# Antibody Fv design against a stage 0 sporulation protein A homolog

The target was a stage 0 sporulation protein A homolog from Lachnospiraceae, possibly a single domain of it.

Target sequence: MSKEKNAAILLISDDKNIFDTVQTLLKDKWEVKQYKFSELGKDALQGDFIVIIDFDKERIDKEQLGAIIQIKGSFGNLIPVLAILPEKNPQDIFEVLKLGAFDYITRRELNRKLEIKVKEIIRWKWYENRNLQ

Starting Fv, with VH and VL each numbered sequentially: VH: DVQLQESGPSLVKPSQTLSLTCSVTGDPDLPPFSSWIRKFPGNRLEYMGYVRPSGTTLYNPSLKSRISITRDTSKNQYYLDLNSVTTEDTATYYCANFFQDYWGQGTLVTVSA VL: DIVLTQSPATLSVTPGNSVSLSCRASQSIFKKLHWYQQKSHESPRLLIKAYKKRMSGIPSRFSGSGSGTDFTLSINSVETEDFGMYFCQQPFMMERTFGGGTKLEIK

Computed backbone of the complex, before any changes:
Amino acid sequence: MSKEKNAAILLISDDKNIFDTVQTLLKDKWEVKQYKFSELGKDALQGDFIVIIDFDKERIDKEQLGAIIQIKGSFGNLIPVLAILPEKNPQDIFEVLKLGAFDYITRRELNRKLEIKVKEIIRWKWYENRNLQ
Amino acid sequence: DVQLQESGPSLVKPSQTLSLTCSVTGDPDLPPFSSWIRKFPGNRLEYMGYVRPSGTTLYNPSLKSRISITRDTSKNQYYLDLNSVTTEDTATYYCANFFQDYWGQGTLVTVSA
Amino acid sequence: DIVLTQSPATLSVTPGNSVSLSCRASQSIFKKLHWYQQKSHESPRLLIKAYKKRMSGIPSRFSGSGSGTDFTLSINSVETEDFGMYFCQQPFMMERTFGGGTKLEIK
């Protein structure tokens, strides 16, 4: 219906298996680039992106949750963040949404829901930009 | 163009549940979900929460477990339930899309015995 | 929790003069601030998003500036249609907090 751009997808993850899974699921329609958490803030992120952040339960801490704030604060536009969580933990879901993640998905749900959620985010990015002067 | 319209009772008794409907018309693809915002006497605005098409909800902690926002995607309608109301819940209630560039007209709900 | 403090609470101005409205956040919200106008008997109207981006149809006499914790809405040459309430909102954190508002009224 509306114009859709194939935005680049930035996956922030230290887990190669998650990168391989996400890339396999999305590569036919979107370019997927992996960044490790240690690489945040070192490069200027330019262009039209969707950010996916992969959280490990053993590593979900203040620094990892802070990545949502860092990403959302670094861009002039509102950048949508999709959080990958290791499981459906209500407290972790609340924490990522509280910090302003656009949505979440669990690792078990990736095969079924990842493409659908990315398409939803693309429609939201288009909508956010349509009323600019 | 998207249009939002609130409907529901204008008077609710204390301890009851306030139930409102937001009907969305226009472009059926957008916006995909609505937020609820209220304006108290004295011009204070409070963001209440949202629901998105996936069913994910987010509620202002000030409303705790009293609030429920649900949707019926087949009717393009969104619902606000606020339980156990008091006179302090008297306000004008608005629905708006998530980006808040489209708002309903607002509906005044008075909570009074 | 992010608190937005708007000042002044009331601003009286003669049409044709220019004004500035302040919004201060209790912690950095970077550039994530929206400005709304609400006239009597109307719904709020989004004027400016992301601190300086005017929405379609908003006159150029409205402009926004600031960053971090301090933000300003400027109205050059106020017109009679500009009187009403002005609110800032942070869309950065989940509470999406509004400021207390500034009433712009005729002097």
């Amino acid at each position: 219906m509306s114009k859709e751009k194939n935005a680049a997808i930035l996956l922030i993850s230290d887990d190669k298996n998650i990168f391989d899974t996400v890339q396999t699921l999305l590569k036919d329609k979107w370019e997927v680039k992996q960044y490790k958490f240690s690489e945040l803030g070192k490069d200027a992120l330019q262009g039209d992106f969707i950010v996916i952040i992969d959280f490990d339960k053993e590593r979900i801490d203040k620094e990892q949750l802070g990545a949502i704030i860092q990403i959302k604060g670094s861009f002039g536009n509102l950048i949508p963040v999709l959080a990958i969580l290791p499981e459906k933990n209500p407290q972790d879901i609340f924490e990522v949404l509280k910090l302003g993640a656009f949505d979440y998905i669990t690792r078990r749900e990736l095969n079924r829901k990842l493409e659908i959620k990315v398409k939803e985010i693309i429609r939201w990015k288009w909508y956010e930009n349509r009323n600019l002067q | 163009d998207v249009q939002l319209q609130e409907s529901g009772p204008s008077l609710v008794k204390p301890s009851q549940t306030l139930s409102l409907t937001c009907s969305v018309t226009g472009d059926p693809d957008l916006p995909p979900f609505s937020s609820w915002i209220r304006k108290f006497p004295g011009n204070r605005l409070e963001y209440m929460g949202y629901v998105r098409p996936s069913g994910t909800t987010l509620y202002n902690p000030s409303l705790k477990s009293r609030i429920s926002i649900t949707r019926d995607t087949s009717k393009n309608q969104y619902y606000l339930d606020l339980n156990s109301v008091t006179t302090e819940d008297t306000a004008t209630y608005y629905c708006a899309n998530f980006f808040q560039d489209y708002w309903g007209q607002g509906t005044l709900v008075t909570v009074s015995a | 929790d992010i608190v937005l403090t708007q000042s002044p609470a009331t601003l009286s101005v003669t049409p044709g003069n220019s004004v500035s409205l302040s919004c201060r956040a209790s912690q950095s919200i970077f550039k994530k601030l929206h400005w709304y106008q609400q006239k009597s008997h109307e719904s709020p109207r989004l004027l400016i998003k992301a601190y300086k981006k005017r929405m379609s149809g908003i006159p150029s006499r409205f402009s926004g500036s600031g960053s971090g914790t301090d933000f300003t809405l400027s109205i050059n040459s106020v017109e009679t249609e500009d009187f009403g309430m002005y609110f800032c909102q942070q869309p950065f954190m989940m509470e999406r907090t509004f400021g207390g508002g500034t009433k712009l009224e005729i002097k």

All structures and outcomes here were predicted by a model and remain unverified by experiment.

## 1. VH T56G + VL A50P

The VH T56G + VL A50P variant's predicted grip on the target was looser than before, so the starting design remained the parent sequence. The swaps removed a side chain from CDR-H2 and put a rigid proline in CDR-L2. Neither design had a reliable pose, so contacts could not explain the difference.

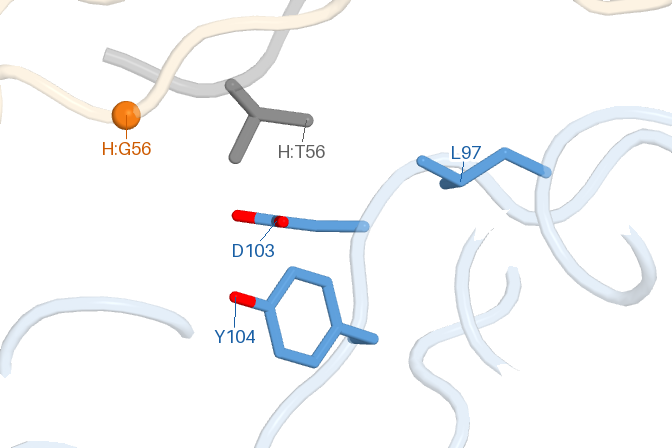
VH T56G near target Leu97, Asp103 and Tyr104, with the old side chain gray, the new one orange and target residues blue. Each close-up shows one of several predicted models, with close polar atoms joined by dashes; the description keeps to bonds found in a majority of the models.

## 2. VH R52V + F99I

Per the model, VH R52V + F99I probably impaired recognition of the target, and both swaps were dropped. Branched aliphatic side chains replaced a positive charge in CDR-H2 and an aromatic ring in CDR-H3. Again the binder's placement was too uncertain to interpret.

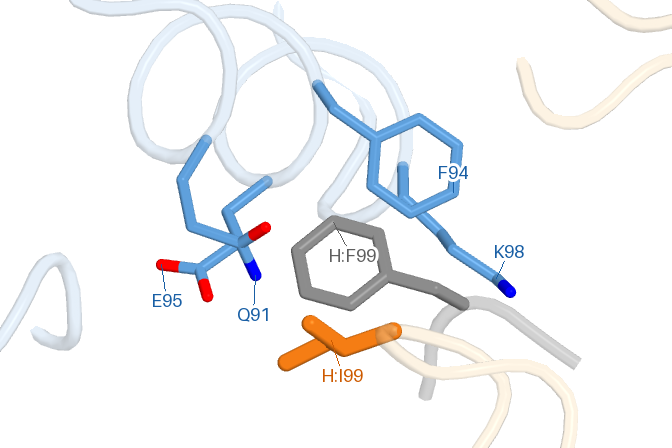
VH F99I near target Gln91, Phe94, Glu95 and Lys98, with the old binder laid onto the new pose.

## 3. VH L58F

VH L58F far outperformed the parent sequence in the prediction and replaced it. With leucine at this CDR-H2 position, the Fv had no well-defined pose. With phenylalanine it had one, and the ring lay against target Phe94, Leu97 and Lys98. A broad aromatic face probably suited this helical patch, formed by hydrophobic side chains and the aliphatic stem of a lysine.

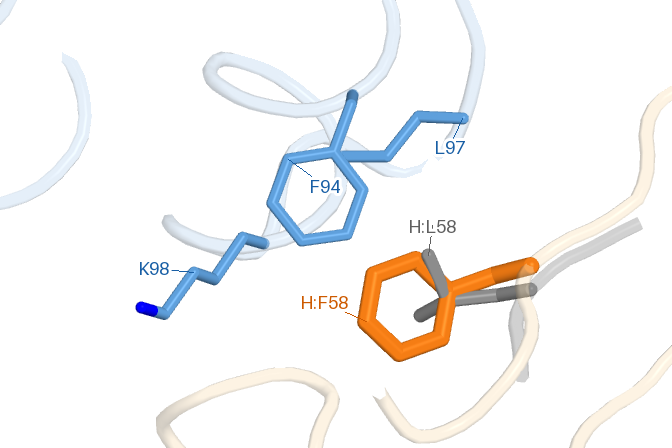
VH L58F with target Phe94, Leu97 and Lys98.

## 4. VH R52K + P53Y

The VH R52K + P53Y variant's modelled grip was looser, and it was set aside. In CDR-H2, VH Lys52 kept the arginine's packing and hydrogen bond to the backbone of target Phe102, but lost contact with target Asp103. VH Pro53 had rested against target Glu120, which the tyrosine only grazed. Either loss, or a change in loop shape without the proline, could have been responsible.

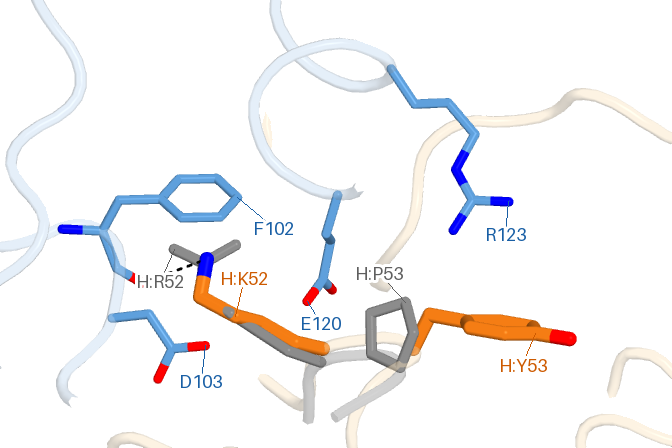
VH R52K + P53Y with target Phe102, Asp103, Glu120 and Arg123.

## 5. VL K31N + F92L

Per the model, VL K31N + F92L probably enhanced recognition, and both swaps were carried forward. In CDR-L1, VL Lys31 had made no lasting contact, while the asparagine brushed target Phe75. In CDR-L3, VL Leu92 packed against target Ile69 and Lys72 as the phenylalanine had, though without the backbone hydrogen bond to Lys72.

Elsewhere, VL Phe30 gained contact with target Ile69, and VL Met94 lost contact with target Leu97. The smaller side chains may have let the loops settle differently, but neither swap could be credited alone.

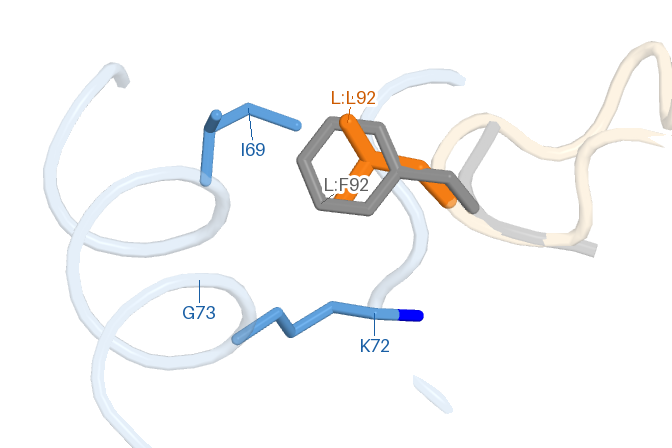
VL F92L with target Ile69, Lys72 and Gly73.

## 6. VH R52Y

VH R52Y fell far short of the parent sequence in the prediction and was discarded. VH Arg52 had hydrogen-bonded to the backbone of target Phe102, packed against Phe102 and Asp103, and formed a salt bridge with target Glu120. With tyrosine, the Fv could no longer be placed reliably. A stiff, bulky ring may have fitted poorly where the flexible arginine had lain.

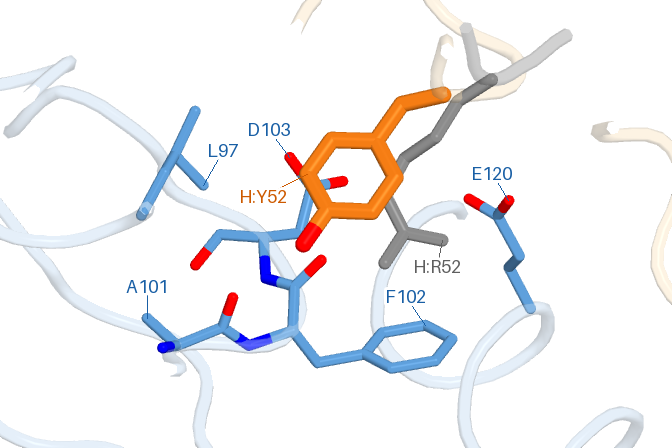
VH R52Y near target Leu97, Ala101, Phe102, Asp103 and Glu120, with the variant laid onto the earlier design's pose.

## 7. VH P32F + VL M94A

The VH P32F + VL M94A variant's computed grip was tighter, making it the new parent sequence. Neither proline nor phenylalanine at VH 32, in CDR-H1, touched the target consistently. In CDR-L3, VL Ala94 gave up the methionine's contact with target Gly100 but kept its packing and backbone-to-backbone hydrogen bond with target Lys98, an interaction that needed no long side chain.

VH Ser54 gained a hydrogen bond to target Asp103 and VL Asp1 a salt bridge with target Lys98, while VH Phe98 lost contact with target Phe102. The benefit may therefore have been indirect, and could have come from either swap.

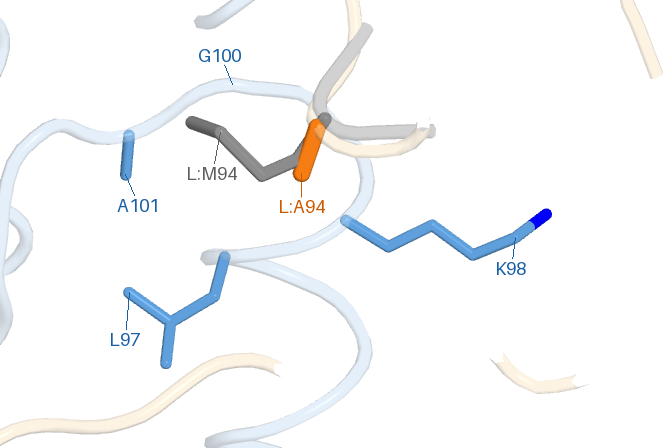
VL M94A with target Leu97, Lys98, Gly100 and Ala101.

## 8. VH L30Q

Per the model, VH L30Q probably left recognition intact, and the parent sequence was retained. In CDR-H1, VH Leu30 had leaned on target Arg123. The glutamine lay against target Tyr127 instead, while VH Asp29 gained a backbone hydrogen bond to Arg123. The loop seemed to trade contacts of similar value along the same helix.

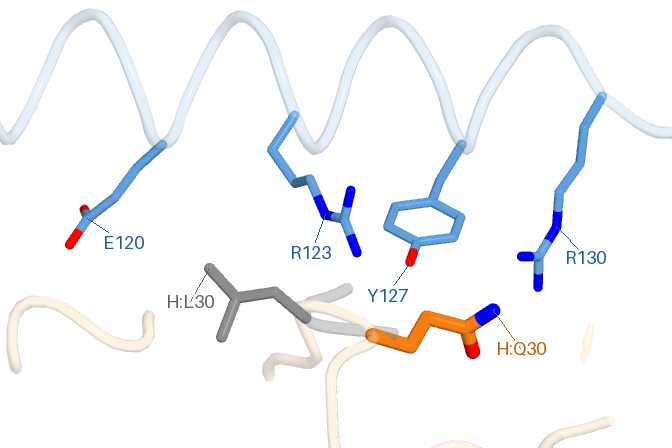
VH L30Q with target Glu120, Arg123, Tyr127 and Arg130.

## 9. VH R52G

VH R52G roughly matched the parent sequence in the prediction and was not adopted. Glycine lost the arginine's packing and hydrogen bond to the backbone of target Phe102, while VH Ser54 gained a hydrogen bond to target Lys117, perhaps compensating. Arginine thus appeared dispensable in this background, suggesting that the tyrosine in step 6 had suffered more from its bulk than from the missing charge.

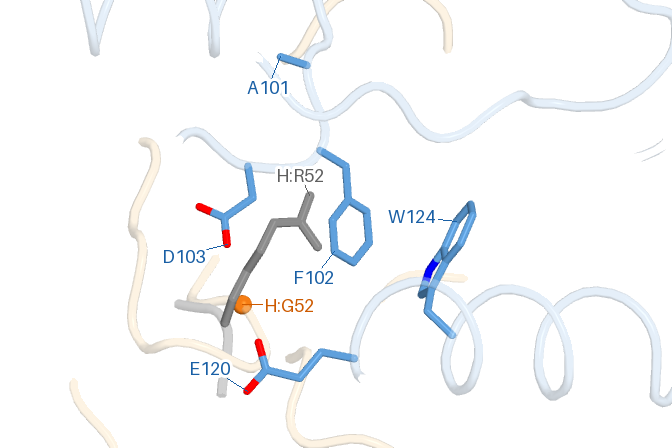
VH R52G with target Ala101, Phe102, Asp103, Glu120 and Trp124.

## 10. VH F58E + F99V

The VH F58E + F99V variant's predicted grip was far looser, and the pair was dropped. VH Phe58 had covered target Phe94, Leu97 and Lys98, and VH Phe99 had lain along target Trp124, Tyr127 and Glu128. Without these rings, no dependable pose remained. A carboxylate would be costly to bury against the largely nonpolar patch around Phe94, though the valine's share of the loss could not be separated.

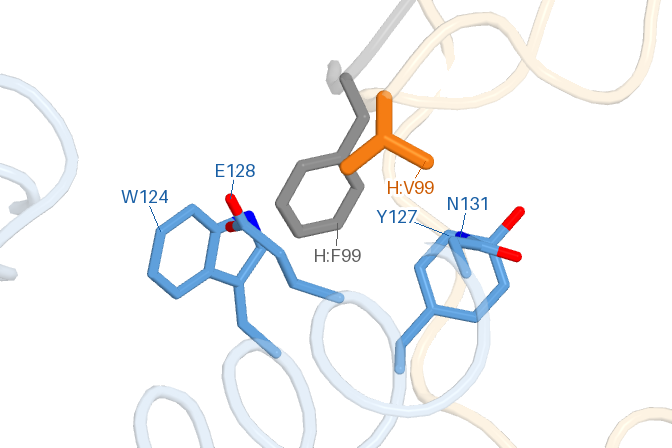
VH F99V with target Trp124, Tyr127, Glu128 and Asn131.

## 11. VL N31F + M93P

Per the model, VL N31F + M93P probably impaired recognition severely, and neither swap was kept. VL Asn31 had lightly touched target Phe75 and Gly76, and VL Met93 had packed against target Leu99. The variant's pose was unresolved. Phenylalanine may have crowded the target loop, or proline may have bent CDR-L3 just before the backbone hydrogen bond made by VL Ala94.

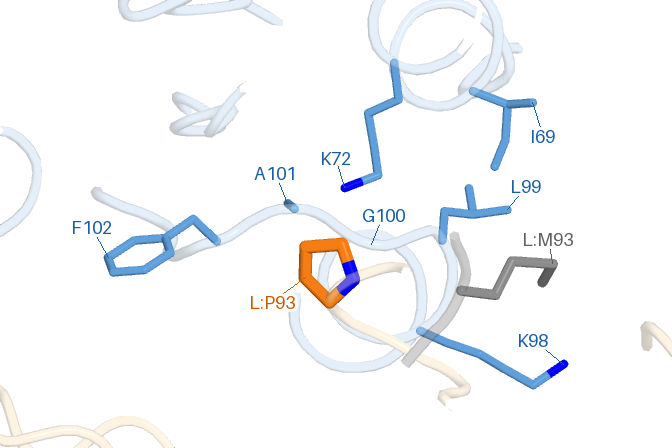
VL M93P near target Ile69, Lys72 and the Lys98–Phe102 stretch, with the variant laid onto the earlier design's pose.

## 12. VL S56N

VL S56N came out about level with the parent sequence in the prediction, so serine stayed. Both residues at this CDR-L2 position packed against target Asn131 and made a backbone-to-backbone hydrogen bond with it, which probably explained the tolerance. VH Asn97 lost a hydrogen bond to target Tyr127 at no evident net cost.

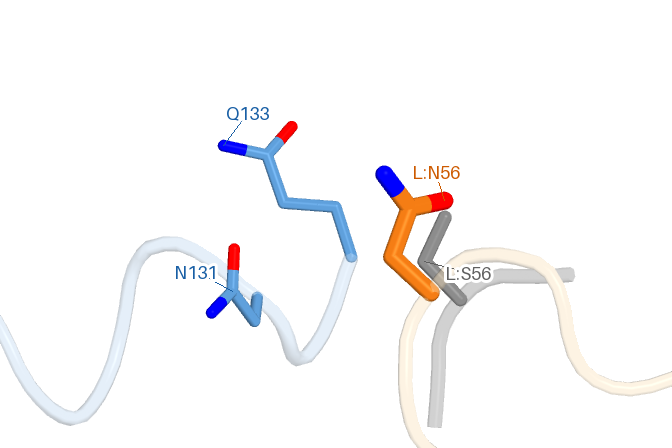
VL S56N with target Asn131 and Gln133.

## 13. VH F58Q

The VH F58Q variant's modelled grip was far looser, and phenylalanine was retained. Replacing only the ring that covered target Phe94, Leu97 and Lys98 was enough to leave the pose undefined. Glutamine is uncharged, and nonpolar leucine had also given no clear pose in the starting design, so the patch seemed to favor an aromatic surface in particular.

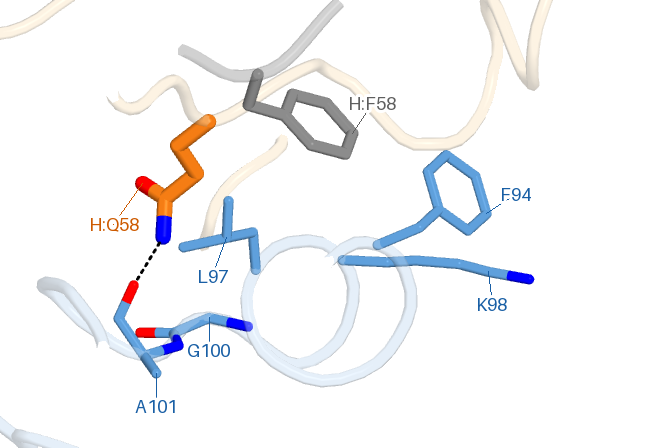
VH F58Q with target Phe94, Leu97, Lys98, Gly100 and Ala101.

## 14. VH F99P

Per the model, VH F99P probably enhanced recognition, and the swap was kept. In CDR-H3, VH Phe99 had contacted target Trp124, Tyr127 and Glu128, whereas proline touched only Trp124. Target Tyr127 gained packing from VH Phe32 and a hydrogen bond from VH Asp29, and VH Arg52 formed a salt bridge with target Asp103.

Hydrogen bonds were lost from VH Arg52 to the target Phe102 backbone, from VH Ser54 to target Asp103, and from VH Asn97 to target Tyr127. The compact proline may have stiffened CDR-H3 and made room for CDR-H1 against the helix.

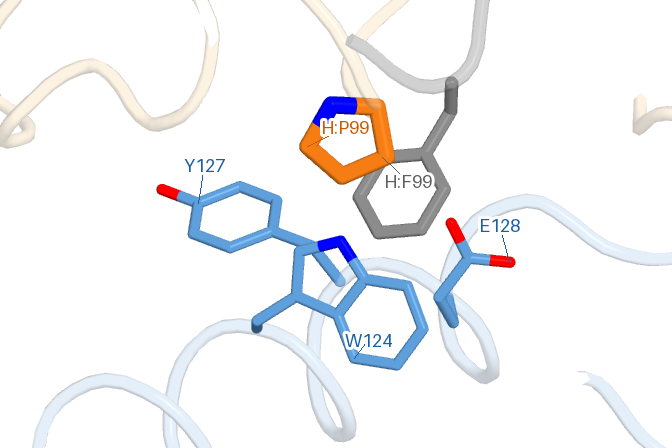
VH F99P with target Trp124, Tyr127 and Glu128.

## Final design

The best design carried VH P32F + L58F + F99P and VL K31N + F92L + M94A. It was predicted to bind far better than the starting Fv, with a well-defined interface.

Final sequence: VH: DVQLQESGPSLVKPSQTLSLTCSVTGDPDLPFFSSWIRKFPGNRLEYMGYVRPSGTTFYNPSLKSRISITRDTSKNQYYLDLNSVTTEDTATYYCANFPQDYWGQGTLVTVSA VL: DIVLTQSPATLSVTPGNSVSLSCRASQSIFNKLHWYQQKSHESPRLLIKAYKKRMSGIPSRFSGSGSGTDFTLSINSVETEDFGMYFCQQPLMAERTFGGGTKLEIK

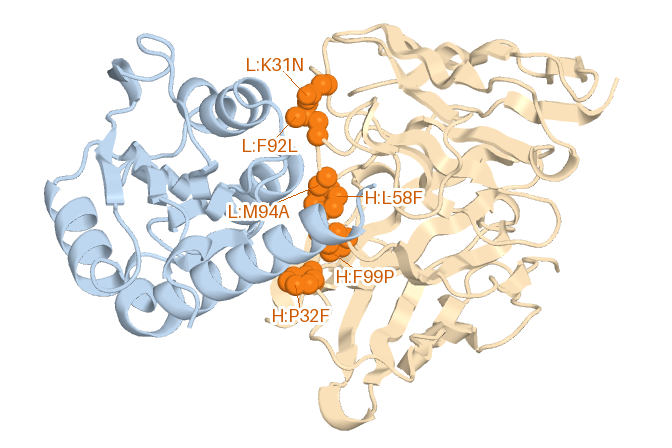
The final complex, with the target pale blue, the binder pale orange and side chains that differ from the start as orange spheres.

## What the target wanted from a binder

Above all, the predictions favored an aromatic ring at VH 58, against target Phe94, Leu97 and Lys98. On the target helix spanning Glu120 to Tyr127, they favored a compact proline at VH 99, accompanied by packing from VH Phe32 and a salt bridge from VH Asp29 to target Arg123. VH Arg52 complemented target Asp103 and Glu120, although glycine had done about as well earlier.

In the modelled VL interface, hydrophobic Phe30, Leu92 and Met93 covered target Ile69 and Leu99, while acidic VL Asp1 and Glu95 paired with target Lys98. Polar VL Asn31 and Lys32 hydrogen-bonded to the target backbone between Lys72 and Asn77, and VL Lys49 paired with target Glu128. VL 56 and 94 bonded through their backbones, and small side chains sufficed there. Most of these contacts were never tested individually.

The predictions argued most clearly against a polar residue at VH 58 and a bulky tyrosine at VH 52. VL N31F + M93P and, less strongly, VH R52K + P53Y were also disfavored, though only as pairs.